The target is a DUF1801 domain-containing protein from Gryllotalpicola.

Target sequence: MSDTASEVDDYLGSIDEGRAKVLRPYFERAREIVEGTCEGRSYGMPALTYRGKALITLQVTKAGYSVYPFSGVAVSVVAAAHPELETTTGSVHFTTRHPLPIAVFDELLLARRDQIDASMR

Starting binder sequence: MSKKLKKAFKELIERYGGESVRAQMDALEKLMAQFSGVKSPKDIDWDELEQNPEMQELFQAFMKYLAKDD

Predicted structure:
């Protein structure tokens, strides 16, 4: 059973249409490739969850967009493979001029998904 | 948030508010590590930290700040 539209859709409706159009495909991609995702909140922000844990969120910033996989390990693995990325220890940042390739987003997402699965054995 | 955490948040904004979003995020992550009792942001257990209401409030407040146009 898929989750009903709620927290993520509300967030996307709360920001301008142009930025919502940038973010929506990433949220849709996450639900497409990680089976069992739900919409929820983490740290008071809309987020996708997986097996009851925060999986990933994307948020607008005044400089562009940020991706939060809730895992420094996930960011570190992706950052090592993609030195051109703008990262902090816990986040990946992008803009419309320098978009985040879907393949790289997948790497970040799946690294966090795998971390969650490993924590639950 | 406690008075101590509110003061730290205000000081972070005063010091880093003119810097890039990335630099401000780095500063936030270091602050969260400090209050979590870990030595580095890379050691933050985000699942465990989410159970702390003050850290939830801090992160949410900061993300709202970063989303604002000035």
């Amino acid at each position: 059973m898929s989750d009903t539209a709620s927290e993520v859709d509300d967030y996307l409706g709360s920001i301008d249409e142009g930025r919502a159009k940038v973010l929506r495909p990433y949220f849709e991609r996450a639900r497409e490739i990680v089976e069992g995702t739900c919409e929820g909140r983490s740290y008071g922000m809309p987020a996708l969850t997986y097996r009851g844990k925060a999986l990933i969120t994307l948020q607008v910033t005044k400089a562009g967009y940020s991706v939060y996989p809730f895992s420094g390990v996930a960011v570190s693995v992706v950052a090592a493979a993609h030195p051109e990325l703008e990262t902090t220890t816990g986040s990946v940042h992008f803009t419309t001029r320098h978009p985040l390739p879907i393949a790289v987003f997948d790497e970040l997402l799946l690294a966090r998904r795998d971390q969650i699965d490993a924590s639950m054995r | 948030m406690s008075k101590k955490l509110k003061k730290a948040f205000k000081e972070l904004i005063e010091r880093y508010g003119g810097e890039s979003v990335r630099a401000q995020m780095d500063a936030l992550e270091k602050l969260m590590a400090q209050f979590s009792g870990v030595k580095s942001p890379k050691d933050i257990d985000w699942d465990e930290l989410e159970q702390n209401p003050e850290m939830q409030e801090l992160f949410q407040a900061f993300m709202k700040y970063l989303a604002k146009d000035d």

All structures and effects of edits described here come from computer prediction, not from measurement.

Would the mutant with binder edits Arg22 to Glu, Met25 to Phe and Asp47 to Glu bind less well than the starting design?

Prediction: Yes, far less well. In the binder's second helix, Glu22 sits near the target's Glu86, where like charges may repel, and the bulkier Phe25 reaches the target's Ser66. In the third helix, Glu47 forms a salt bridge with the target's Lys53 in place of Arg112. Any of these could contribute.

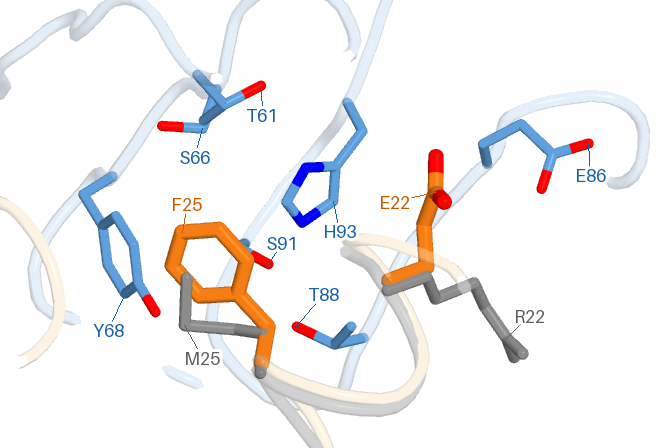
Met25 to Phe and Arg22 to Glu, with old side chains gray, new ones orange and target residues, including Tyr68, Glu86 and His93, blue. The close-ups each come from a single predicted structure, whose polar contacts are dashed; only those that persist from model to model count as bonds in the text.

How do Asp47 to Tyr, Gln56 to Tyr and Phe59 to Trp look for binding?

Prediction: Very poor; binding deteriorates sharply. The mutant cannot be placed reliably on the target, so its contacts are unknown. Tyrosine cannot keep Asp47's salt bridge to the target's Arg112, and larger side chains at 56 and 59, in the fourth helix, may crowd the target's Tyr43.

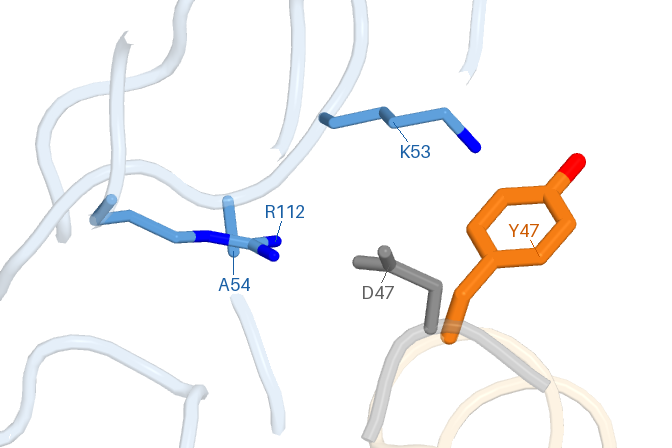
Asp47 to Tyr, laid onto the earlier design's pose, with target Lys53, Ala54 and Arg112.

True or false: Asp26 to Ser, Leu49 to Ala and Gln56 to Arg make a weaker binder.

Prediction: False, it becomes stronger. Arg56 rests against the target's Tyr43 as glutamine did, and arginine's flat, charged tip can suit an aromatic ring. Ser26 only grazes the target's Thr88, and Ala49 its Tyr43. Contacts change too little to explain the gain. This mutant becomes the best design so far.

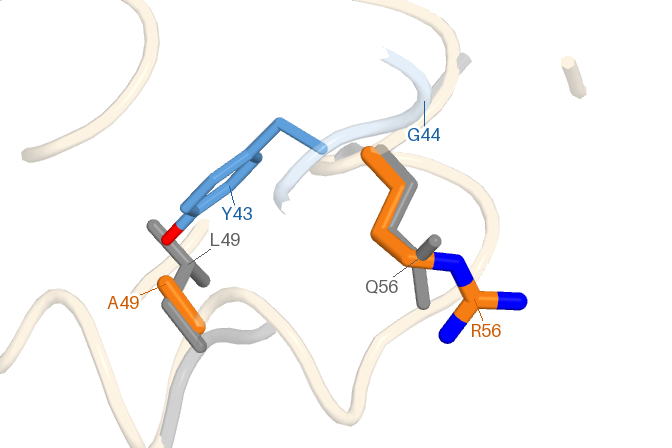
Gln56 to Arg and Leu49 to Ala, with target Tyr43 and Gly44.

Is binding lost with Glu29 to Asp, Trp46 to Phe and Met55 to Arg?

Prediction: Yes, it declines steeply. Glu29, in the second helix, hydrogen bonds to the target's Thr88 and the backbone of its Thr89 and Gly90. The shorter aspartate keeps only the Gly90 bond, a plausible cause. Phe46 retains tryptophan's contacts and adds the target's Tyr68, while position 55 remains marginal.

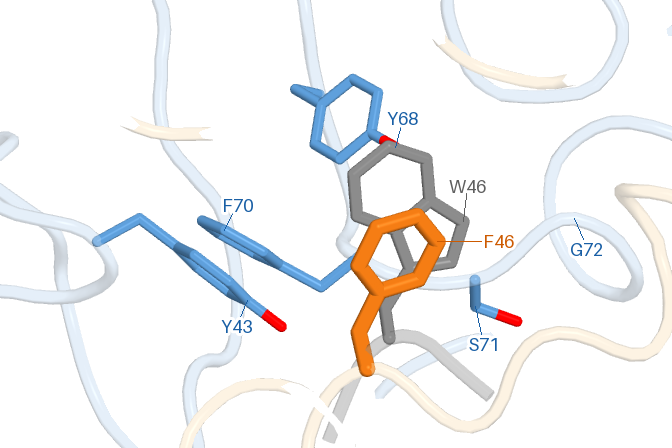
Trp46 to Phe, with target Tyr43, Tyr68 and Phe70.

By your best estimate, do Val21 to His, Arg22 to Gln and Glu29 to Ser strengthen, weaken or preserve binding?

Prediction: They weaken it greatly. Ser29 has no lasting hold on the target. Gln22 gives up the salt bridge that Arg22 makes with the target's Glu86 in the best design so far, and His21 leaves the target's Lys62 and Ala63. New hydrogen bonds, from His21 to the target's Ser66 and from Gln22 to its Thr87 backbone, apparently do not compensate.

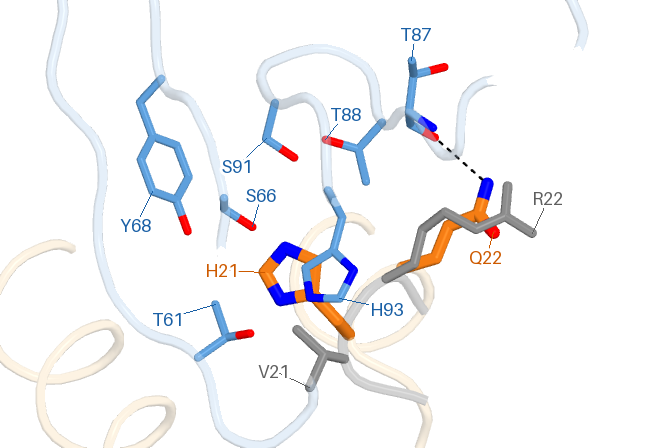
Val21 to His and Arg22 to Gln, with target Thr61, Ser66, Thr87 and His93.

Does the mutant with Glu50 to Ala and Arg56 to Leu bind more tightly than the best design so far?

Prediction: No; binding is weaker. Glu50, in the third helix, hydrogen bonds to the target's Ser42 and the backbone of its Tyr43. Alanine has no polar side chain and keeps only the bond from its own backbone, which may explain the decline. Leu56 still lies against that tyrosine, though without arginine's charge.

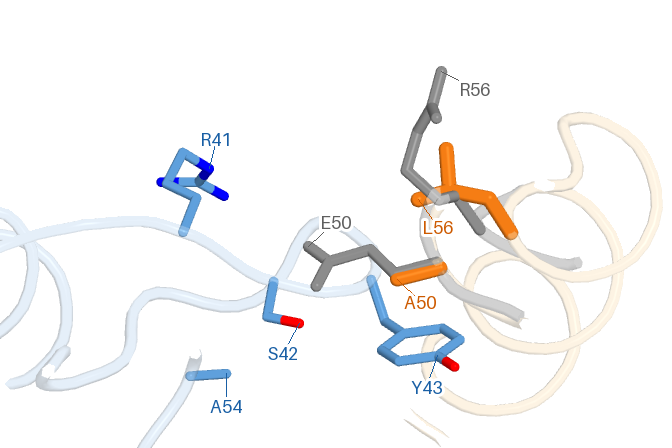
Glu50 to Ala and Arg56 to Leu, with target Ser42 and Tyr43.

Would the mutant with Met32 to Phe, Phe59 to Leu and Asp69 to Asn bind less well than the best design so far?

Prediction: Yes, less well. Phe59 lies against the target's Tyr43, Met45 and Tyr68, and the smaller leucine no longer reaches Tyr68. This hydrophobic patch probably prefers the ring, even though Phe32 makes fuller contact with Tyr43. Asn69 stays at the edge of the interface.

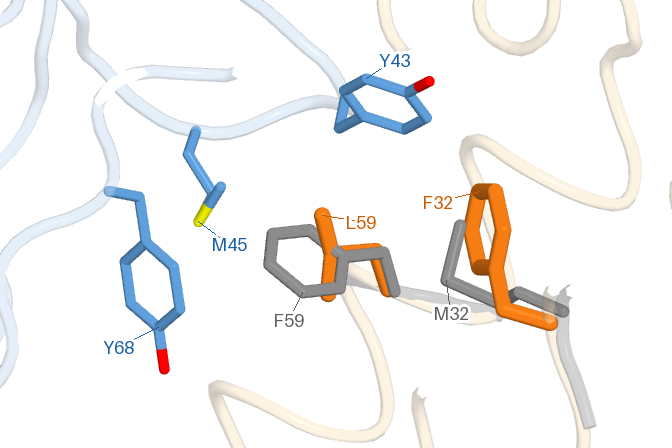
Phe59 to Leu and Met32 to Phe, with target Tyr43, Met45 and Tyr68.

How do Met55 to Leu and Met63 to Val look for binding?

Prediction: Promising; binding improves. In the fourth helix, Val63 keeps methionine's contacts with the target's Met45 and Tyr68 and also meets its Gln59. A compact, less flexible hydrophobic side chain may fit better here. Leu55 still only brushes the target's Tyr43, but could share the credit. Both edits join the best design so far.

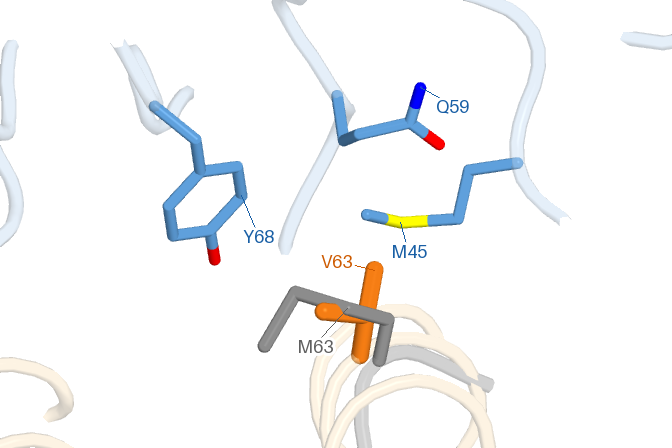
Met63 to Val, with target Met45, Gln59 and Tyr68.

True or false: Arg22 to Ala, Trp46 to Tyr and Gln60 to Gly make a weaker binder.

Prediction: False, it becomes stronger. Tyr46 preserves the backbone hydrogen bond to the target's Tyr43 and the contacts with its Tyr43 and Phe70. Ala22 nestles against the target's Glu86 and His93, while Gly60 gives up a hydrogen bond to its Gly44 backbone. Elsewhere, the binder's Asp47 gains a salt bridge to the target's Lys53. The source of the gain is unclear, but Arg22 and Gln60 appear dispensable. All three edits carry forward into the best design so far.

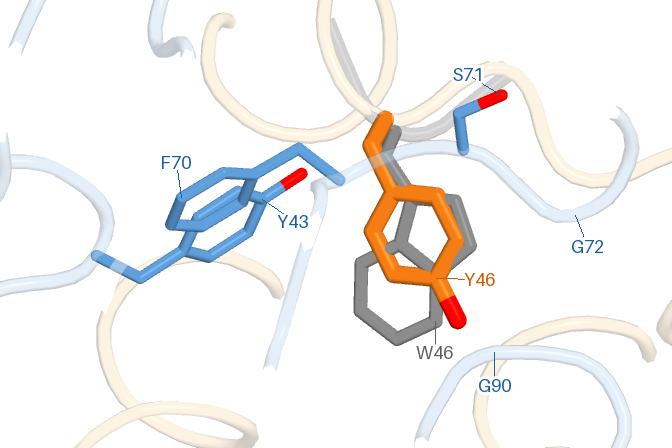
Trp46 to Tyr, with target Tyr43 and Phe70.

Is binding lost with Lys10 to Ser and Ser36 to Ala?

Prediction: No, it is preserved. These positions, in the first and second helices, make no lasting target contact before or after, which fits their tolerance. Neither edit is kept.

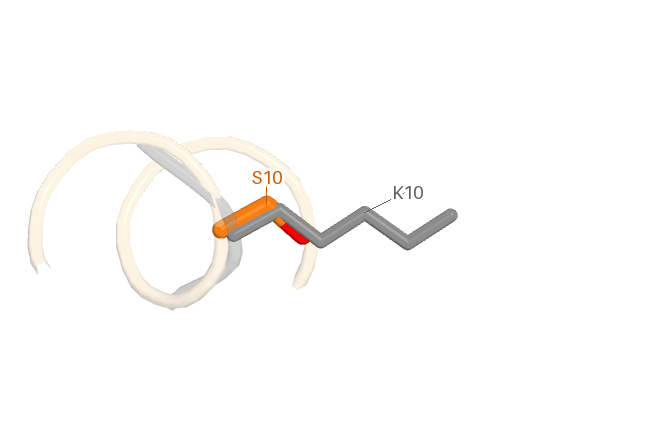
Lys10 to Ser, with no target residue near enough to draw.

By your best estimate, do Glu19 to Lys, Lys39 to Ser and Phe62 to His strengthen, weaken or preserve binding?

Prediction: They weaken it. Lys19, in a loop, just skims the target's Lys62, and the other two positions stay clear of the target, so direct contacts explain little. Replacing the hydrophobic Phe62 with a more polar ring might disturb the binder's own packing.

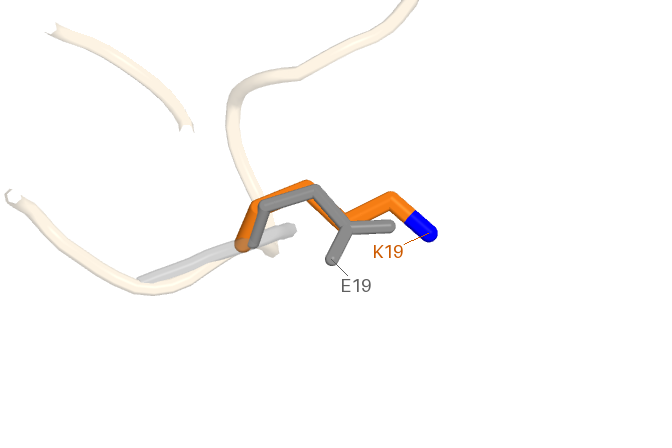
Glu19 to Lys, with no target residue near enough to draw.

Does the mutant with Gly17 to Lys and Ser36 to Ala bind more tightly than the best design so far?

Prediction: No, binding is essentially unchanged. Position 17, in the first helix, loses only a faint touch on the target's Lys62, and position 36 has no steady contact. The salt bridge between the binder's Asp47 and the target's Lys53 disappears, suggesting that it is optional. The edits are set aside.

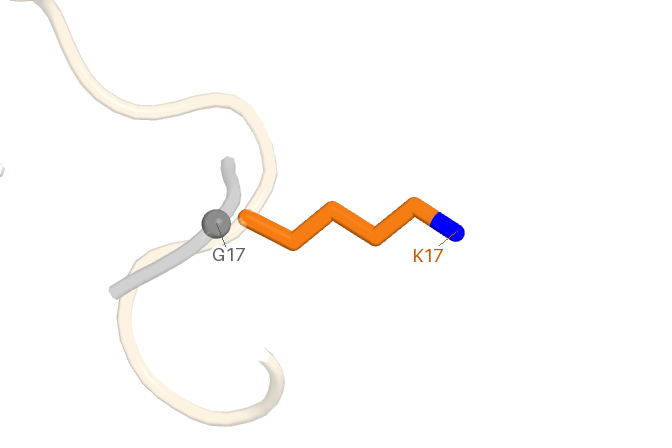
Gly17 to Lys, with no target residue near enough to draw.

Would the mutant with Gly17 to Lys and Lys68 to Gln bind less well than the best design so far?

Prediction: No, about as well. Lys17 again stays off the target. In the binder's tail, Gln68 grazes the target's Lys62 as lysine did, probably too lightly for the lost charge to matter. Neither edit is kept.

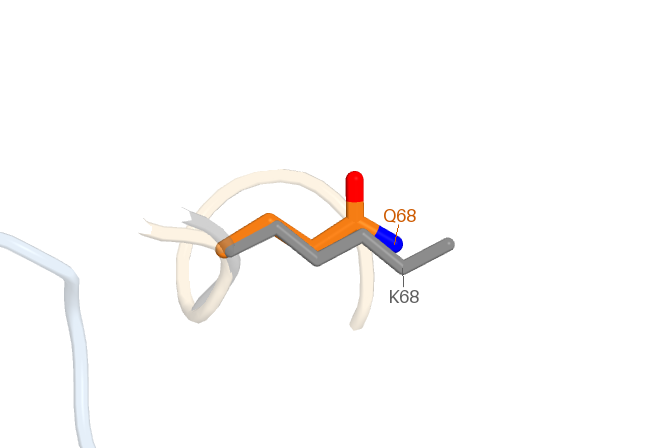
Lys68 to Gln, with no target residue near enough to draw.

How do Lys10 to Ser, Glu19 to Lys and Met32 to Phe look for binding?

Prediction: Unremarkable, with binding unchanged. Ser10 and Lys19 do not engage the target. Phe32, in the second helix, again leans on the target's Tyr43, without evident benefit. Its tolerance here points toward Phe59 to Leu as the likelier culprit when those edits came together. Nothing carries forward.

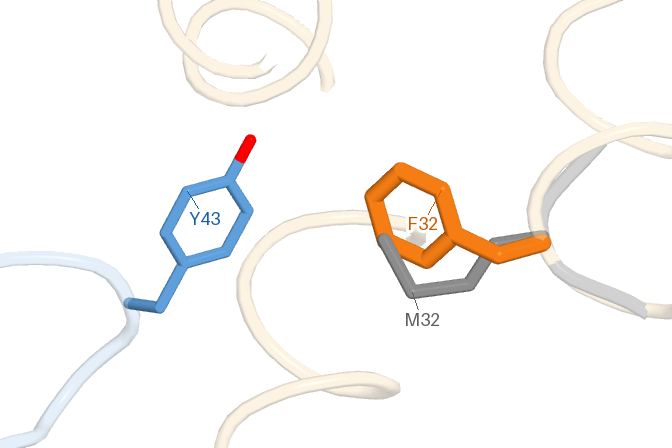
Met32 to Phe, with target Tyr43.

True or false: Glu29 to Ile and Glu50 to Asp make a weaker binder.

Prediction: True, it becomes weaker. Isoleucine's side chain cannot hydrogen bond, and it merely skims the target loop from Thr88 to Gly90. Asp50 keeps glutamate's bonds to the target's Ser42 and Tyr43, so position 29 is the likelier cause.

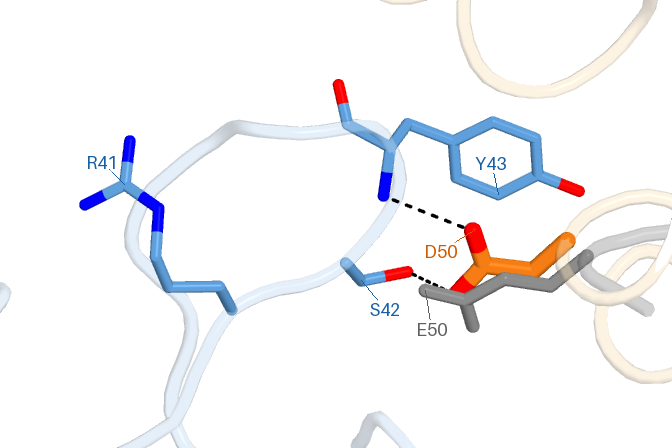
Glu50 to Asp, with target Arg41, Ser42 and Tyr43.

Is binding lost with Glu19 to Lys, Glu57 to Ala and Lys68 to Met?

Prediction: No, it is preserved. Positions 19 and 57 have no steady target contact, and Met68 remains at the fringe by the target's Lys62. Charge seems to matter little at these sites, and the edits are not kept.

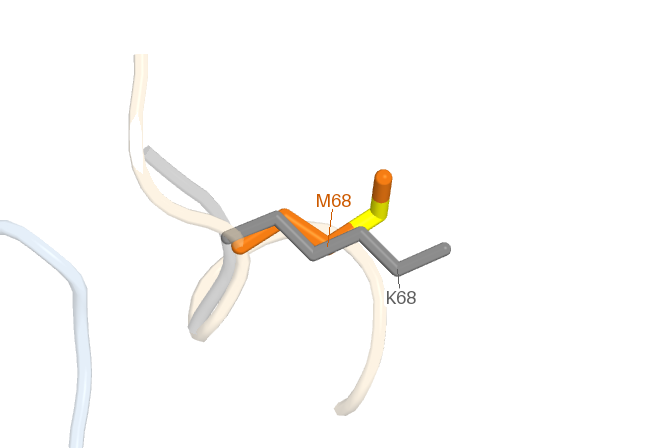
Lys68 to Met, with no target residue near enough to draw.

By your best estimate, do Lys39 to Ser, Asn52 to Ser and Asp69 to Pro strengthen, weaken or preserve binding?

Prediction: They preserve it. All three sit in loops, with only position 69 brushing the target, at Lys62. Since Ser39 and Lys19 are each tolerated in other mutants, Phe62 to His becomes the main suspect for the earlier decline. The best design so far stands.

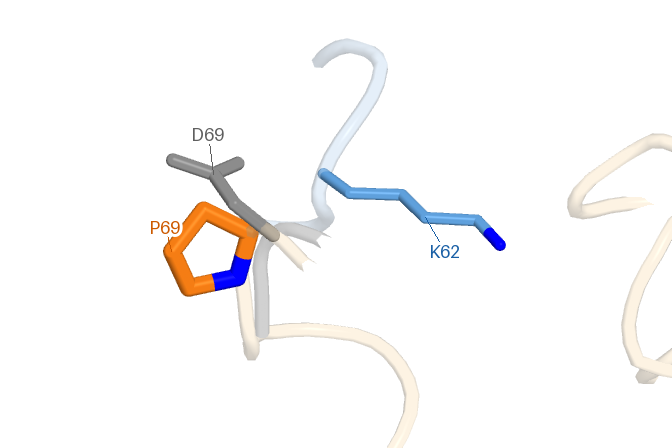
Asp69 to Pro, with target Lys62.

Does the mutant with Gly17 to Lys, Gln34 to Lys and Lys42 to Glu bind more tightly than the best design so far?

Prediction: No, binding is essentially unchanged. The new lysines do not engage the target. Glu42, in a loop, loosens lysine's contact with the target's Thr89, which therefore seems minor. These edits are left out.

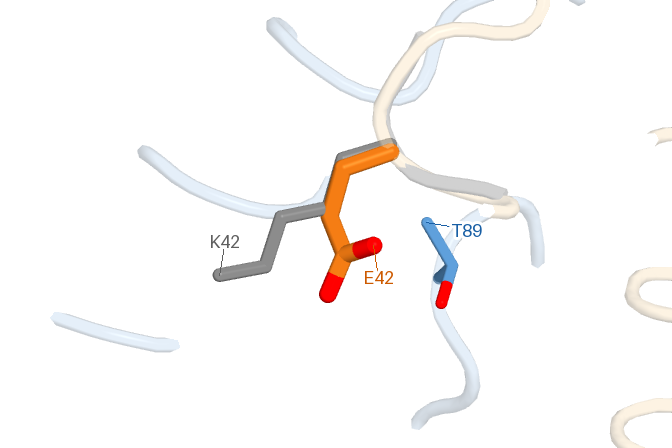
Lys42 to Glu, with target Thr89.

The best design overall carries Arg22 to Ala, Asp26 to Ser, Trp46 to Tyr, Leu49 to Ala, Met55 to Leu, Gln56 to Arg, Gln60 to Gly and Met63 to Val. It is predicted to bind far better than the starting design, with a confidently modelled interface.

Final binder sequence: MSKKLKKAFKELIERYGGESVAAQMSALEKLMAQFSGVKSPKDIDYDEAEQNPELRELFGAFVKYLAKDD

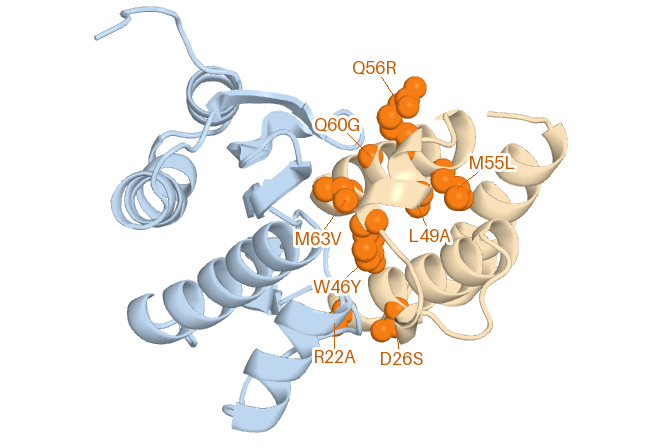
The final complex, with the target pale blue, the binder pale orange and side chains that differ from the start as orange spheres.

The predictions favor a binder that covers the target's Tyr43, Met45, Tyr68 and Phe70 with well-fitted, largely hydrophobic side chains: tyrosine at 46, phenylalanine at 59, valine at 63 and methionine at 25. Arg56 flanks the target's Tyr43, while the small Val21 and Ala22 sit by its Thr61 to Ala63 loop and its Glu86 and His93, respectively.

Around this patch, the predictions favor polar anchors. Glu29 has the reach to hydrogen bond with the target's Thr88 to Gly90 loop, and every mutant replacing it fares worse. Glu50 bonds to the target's Ser42 and Tyr43, Asp47 pairs with its Arg112, and Leu66 makes a backbone hydrogen bond with its Lys62.

Because the edits came in groups, individual blame remains an inference. The changes to avoid appear to be shortening Glu29 or making it nonpolar, removing the polar side chain at 50, placing a negative charge beside the target's Glu86, introducing large aromatics at 47, 56 and 59 together, shrinking Phe59 and making Phe62 polar. Surface and tail edits away from the main contacts mostly leave predicted binding unchanged.